Changing a minibinder against a DUF2383 domain-containing protein

The target is a DUF2383 domain-containing protein from Bacteroidota, and its sequence here may cover just one domain.

Target sequence: MIKIKTLNTDISIHVLRKLLEINHNRIDVYKTAFNGTRYKDLKTFFTGCIKTSQKCNVELENEVQQLDGDILNNFSVTGKIFTFWMIINVALSNYGRKRILDYCKYGEEIVKKAYHKVLQKKNSKNITIKQIKIITKQQGLMESDHKNVSYLRDNSV

The site is a mostly helical surface running from K80 to K117, where hydrophobic and aromatic side chains lie among polar and positively charged ones. The binder has 63 residues and meets it with two helices and a short terminal loop.

Starting binder: SSSSSSSSEEEEEEEEAEEELEKILATEKKNAKKRKKGELTEEEDEEADKMMKKLPKLIKILF

All structures and binding effects here are computed rather than measured. Each mutant is made from, and compared with, the working design, meaning the best so far. Residues named with numbers up to 63 are the binder's, and higher ones are the target's.

1. Upon E28->R and M52->L, the complex is predicted to form far less readily, so the starting binder remains the working design. E28, in the first helix, touches target V90 and hydrogen-bonds to Y95, while M52, in the second, rests on I87 and Y103. The mutant has no reliable placement on the target. Arginine may be unwelcome on this already basic surface, or branched leucine may fit worse than flexible methionine.

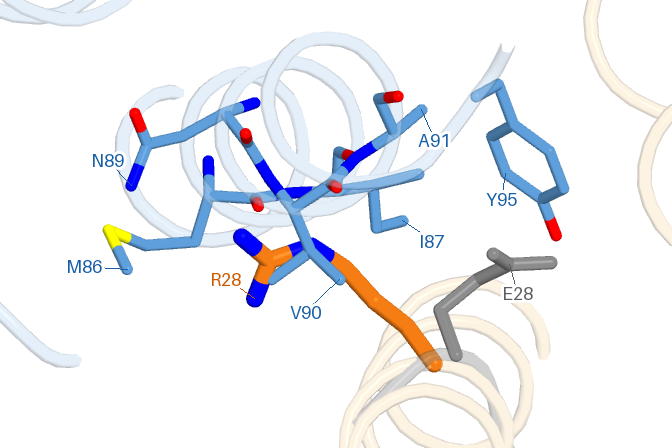
E28->R, laid onto the earlier design's pose near target V90 and Y95, with the old side chain gray, the new one orange and target residues blue. Dashes in these pictures mark polar contacts in a single prediction; only those that persist from model to model count as bonds in the text.

2. Carrying L25->M and R35->Q, the binder is expected to be much weaker, and both changes are dropped. In the first helix, methionine keeps the contacts of L25 with target M86 and I87 but loses T83. Further along, R35 hydrogen-bonds to the N94 backbone and lies against Y95, whereas the shorter glutamine only grazes N94. Those losses seem to outweigh any relief from removing a positive charge near target R99.

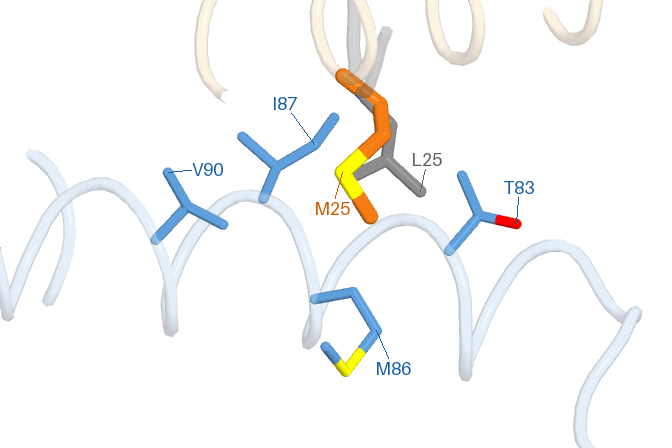
L25->M beside target T83, M86 and I87.

3. The mutant with K36->L and L55->A shows a large loss in predicted affinity and is set aside. K36, in the first helix, has no lasting target contact, but L55, in the second, sits against target I87 and Y106. The mutant cannot be placed with confidence. Cutting leucine back to a methyl group plausibly leaves a hollow in the hydrophobic interface, though this pair cannot exclude an effect of K36->L.

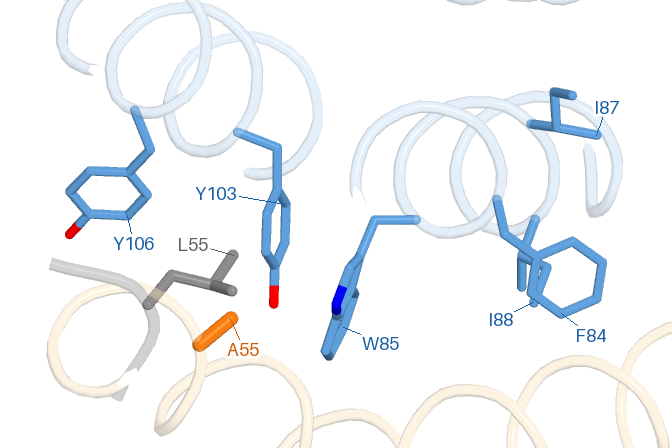
L55->A facing target F84, I87 and Y106.

4. With E18->M and K60->D, the complex is predicted to form more readily, and this mutant becomes the working design. In the first helix, M18 keeps the glutamate's contact with target K80 and adds T83. In the second, K60 only brushes target K113, a like charge, whereas D60 forms a salt bridge with it. Binder D49 also gains a hydrogen bond to Y103, and F63 a backbone bond to K117, while L21 and L25 lose some packing. Charge pairing is an appealing explanation, but either change could contribute.

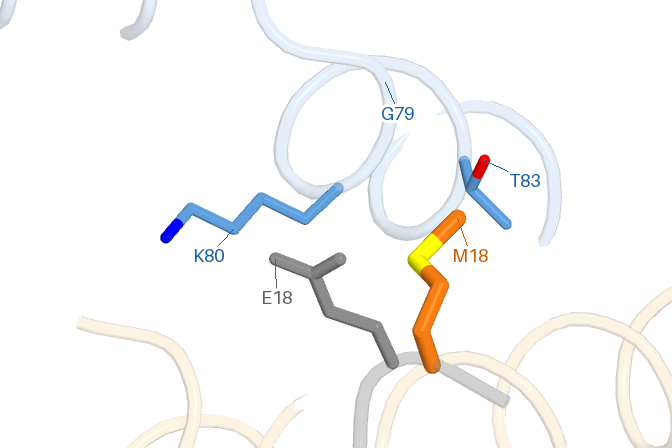
E18->M next to target G79, K80 and T83.

5. Carrying L25->I and K53->F, the binder is predicted to be much weaker than the working design, which stands. I25 keeps target I87 but trades M86 for T83. In the second helix, K53 skims Y106, and phenylalanine finds no steady partner. Binder I24 also loses I87, and the salt bridge to R99 passes from D45 to D49. Isoleucine branches close to the backbone and suits helices less well than leucine, which may unsettle the packing.

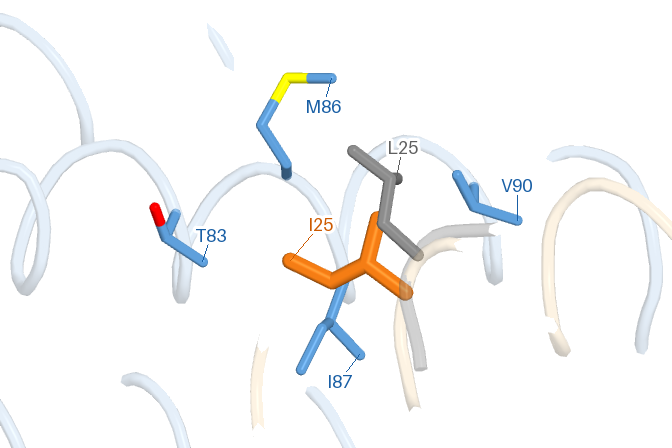
L25->I facing target T83, M86 and I87.

6. For R35->Y with D45->E, the computed result is a loss in affinity, and neither is kept. Y35 lies against target N94 and Y95 but lacks arginine's hydrogen bond to the backbone. In the second helix, E45 hardly reaches R99, the salt-bridge partner of D45, although D49 takes over that pairing. Glutamine and tyrosine at 35 both forfeit the backbone bond, suggesting that arginine's long, hydrogen-donating side chain is useful there.

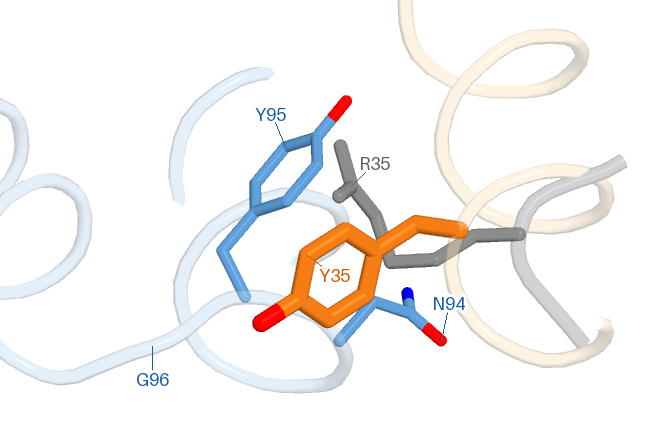
R35->Y beside target N94, Y95 and G96.

7. Upon L25->F and D49->W, the modelled complex forms less readily, so the working design is unchanged. F25 covers target M86 and I87 and adds T83. In the second helix, W49 lies against R99 and Y103 but gives up the aspartate's hydrogen bond to Y103. More contact need not mean a better fit: the rings may be too bulky, or the surface near R99 may prefer an acid.

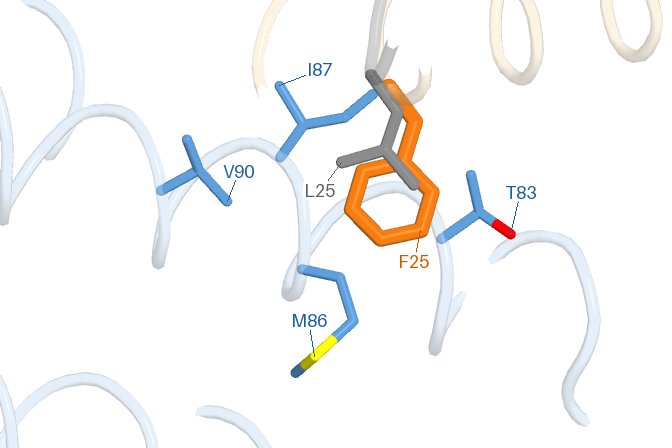
L25->F against target T83, M86, I87 and V90.

8. Carrying K53->G and F63->M, the binder is expected to hold about as well as before, and the changes are not adopted. Glycine, like lysine, makes only glancing contact with target Y106. In the terminal loop, M63 keeps I81 and I110 and adds F84, but loses the backbone hydrogen bond to K117. The side chain of K53 appears dispensable, and this hydrophobic patch seems not to require an aromatic ring at 63.

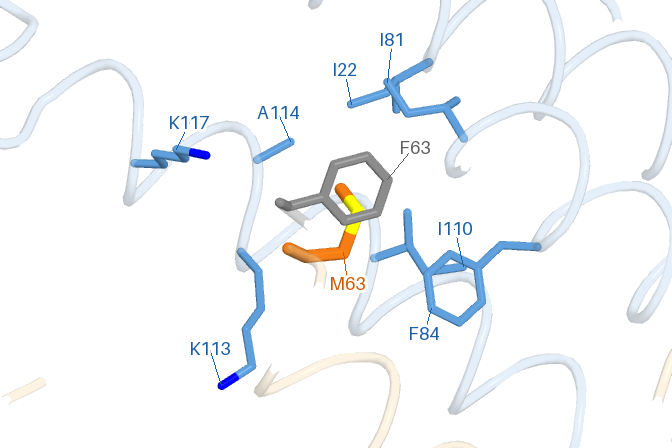
F63->M among target I81, F84, I110 and K117.

9. The mutant with K36->R and D45->N shows essentially no change in predicted affinity and is not carried forward. K36 just brushes target N94, while R36 hydrogen-bonds to it. Neutral N45 loses the salt bridge to R99, but binder D49 forms one instead, releasing Y103. The new hydrogen bond and the substitute acid may together cover the loss.

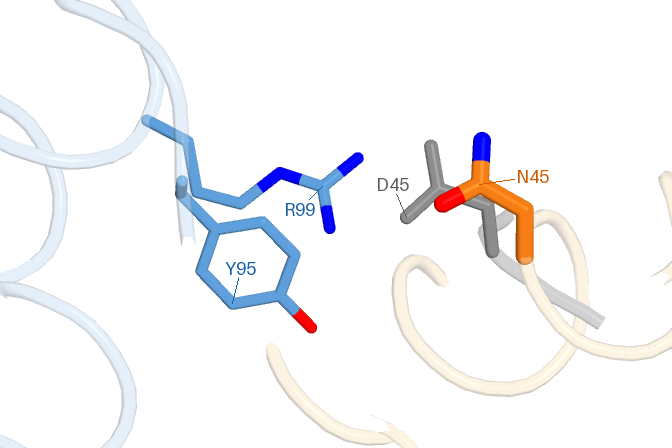
D45->N near target Y95 and R99.

10. Upon M18->E and E28->L, the complex is predicted to form about as readily, so M18 and E28 stay. Glutamate at 18 loses target T83 and scarcely meets K80. L28 exchanges the hydrogen bond to Y95 for hydrophobic contact with I87 and V90, while binder D45 picks up a bond to Y95 and E22 one to T83. Either both positions are tolerant, or a gain at one masks a loss at the other.

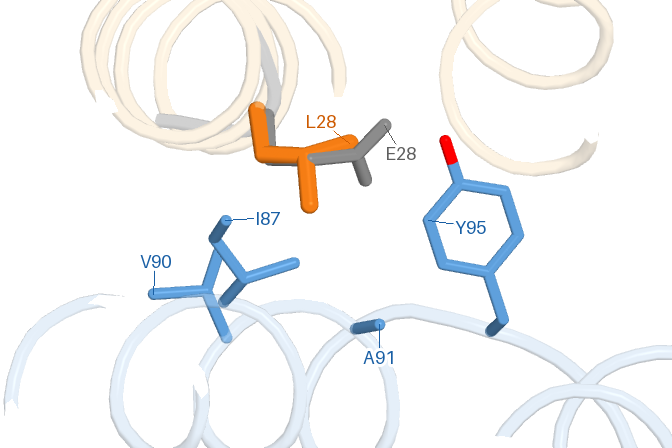
E28->L beside target I87, V90 and Y95.

11. Carrying L21->E and E28->D, the binder is predicted to be far weaker, and the pair is discarded. L21, in the first helix, rests on target T83 and I87, and E28 hydrogen-bonds to Y95. No dependable binding arrangement emerges for the mutant. Since leucine at 28 was tolerated without that bond, the likelier cause is the cost of burying a charge at 21, though the shorter aspartate may contribute.

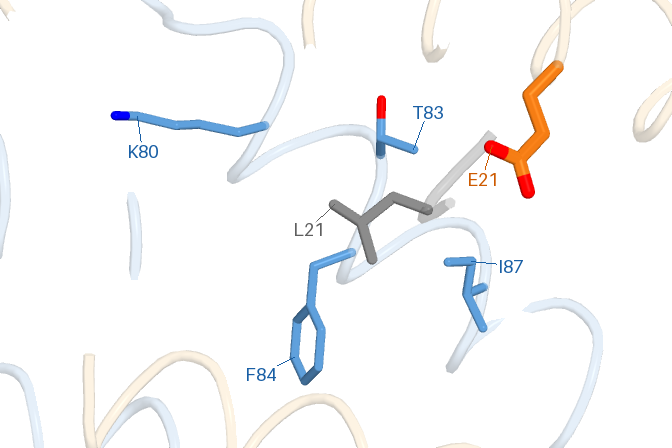
L21->E, laid onto the earlier design's pose, near target T83, F84 and I87.

12. For I59->A with F63->L, the computed result is a gain in affinity, making this the new working design. Near the end of the second helix, A59 keeps target F84 and I110 but no longer touches K113. L63 keeps I81 and the backbone bond to K117, and trades I110 for F84. Binder L58 and L62 now reach F84 too, and D60 settles against K113. The smaller side chains may let this end of the binder sit closer, though their separate effects are unknown.

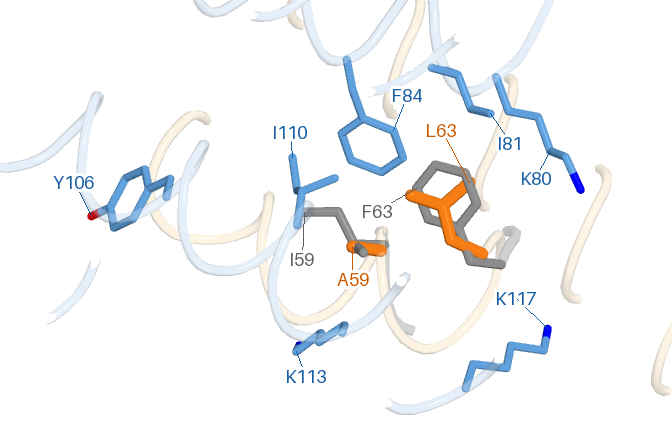
I59->A and F63->L around target I81, F84, I110 and K113.

13. With D45->W and L63->T, the complex is predicted to form far less readily, and the working design stands. D45 pairs with target R99 and L63 lies on I81 and F84, but the mutant's placement is too uncertain to assign new contacts. Asparagine at 45 was tolerated, so the lost charge alone is an unlikely explanation. Tryptophan's bulk, or a small polar threonine on a hydrophobic patch, is more plausible.

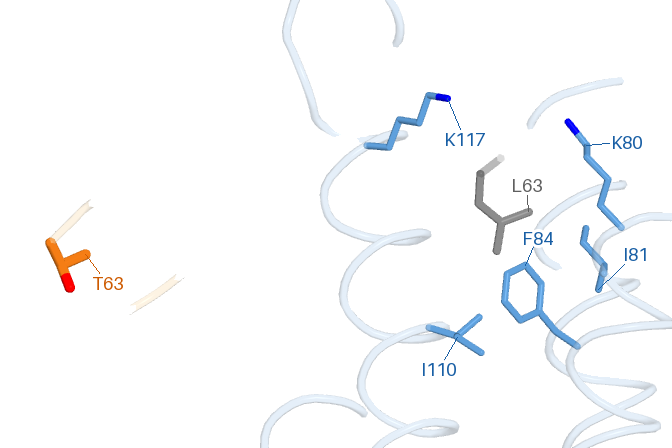
L63->T, laid onto the earlier design's pose, near target I81, F84 and K117.

14. Carrying E28->A and A32->S, the binder is expected to be about as strong as the working design, which is retained. A28 still touches target V90 but loses Y95, which binder D45 now contacts and hydrogen-bonds. One helical turn along, serine converts the contact of A32 with N94 into a hydrogen bond. The bond from E28 again looks replaceable, at least when another residue takes up Y95.

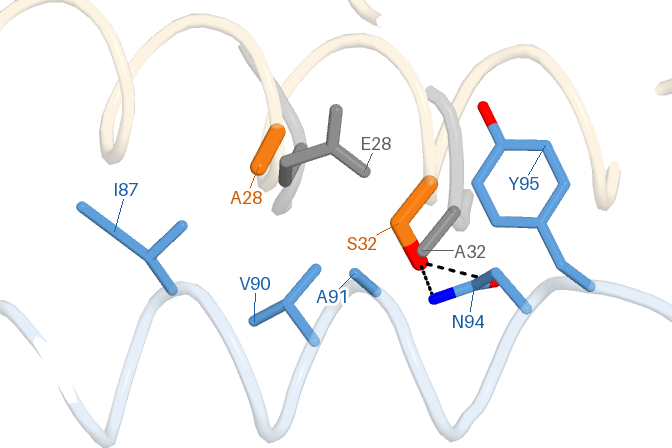
E28->A and A32->S beside target V90, N94 and Y95.

15. The mutant with L21->H and E28->Q shows a loss in predicted affinity and is dropped. H21 touches the same target residues as leucine, T83, F84 and I87, and Q28 keeps V90 and the hydrogen bond to Y95. Binder E14 gains a salt bridge to K80, while L62 loses its backbone bond there. These shifts explain little, but polar histidine may suit the hydrophobic surface less well than leucine.

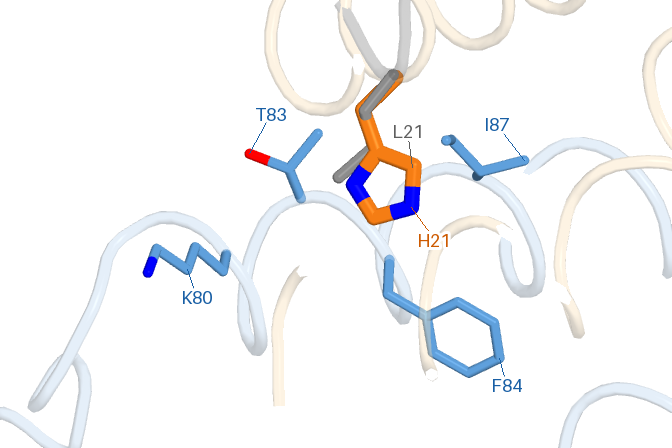
L21->H against target T83, F84 and I87.

16. Upon A59->N and L63->K, the modelled complex forms far less readily, and neither change is kept. A59 and L63 cover target I81, F84 and I110, and the mutant finds no convincing position on the target. Both changes bring polar groups to a hydrophobic patch, and lysine may also be repelled by target K80 and K117.

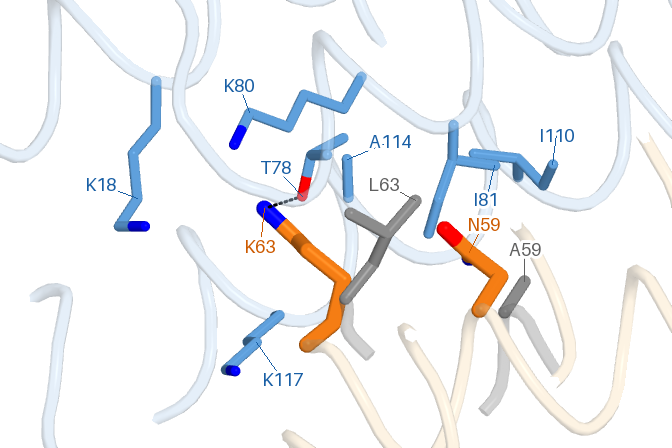
A59->N and L63->K near target K80, I81, I110 and K117.

17. Carrying D49->M and A59->V, the binder is predicted to be weaker, so the working design holds. M49 still touches target R99 but loses the hydrogen bond to Y103. V59 contacts F84 and I110 as alanine does, yet binder L21 and L58 both lose F84. Valine may prop the surfaces apart, in line with the earlier gain when isoleucine was removed, though the missing acid at 49 could also matter.

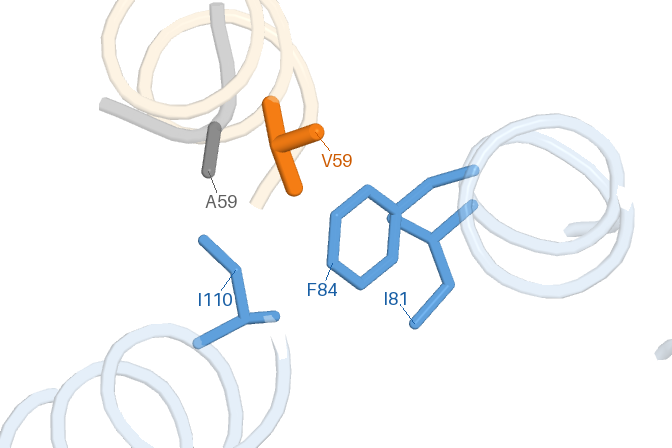
A59->V facing target I81, F84 and I110.

The best design overall is mutant 12, which carries E18->M, I59->A, K60->D and F63->L. It is predicted to bind far better than the starting binder, and its interface is modelled with confidence.

Final binder: SSSSSSSSEEEEEEEEAMEELEKILATEKKNAKKRKKGELTEEEDEEADKMMKKLPKLADILL

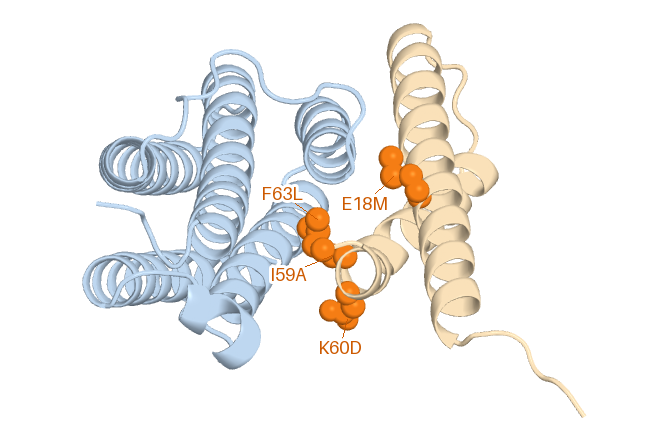
The whole final complex, with the target pale blue, the binder pale orange and side chains that differ from the start as orange spheres.

Because changes came in pairs, the preferences at single positions are inferences. The predictions favor a hydrophobic center, with binder L21, I24, L25, M52 and L55 gathered around target I87, and leucine preferred over the alternatives tried at 21, 25 and 55. Around target I81, F84 and I110, they favor a small residue at 59 and a sizeable nonpolar one at 63, supported by L58 and L62.

At the rim, the predictions favor an acid at 60 for target K113, arginine at 35 for the N94 backbone, and an acid near R99, with aspartate at 49 also able to bond to Y103. Positions 18 and 28 appear more forgiving, although the mutants with arginine or aspartate at 28 fared poorly. The changes to avoid are polar or charged groups at 21, 59 and 63, trimming L55, and large hydrophobic replacements for the acids at 45 and 49.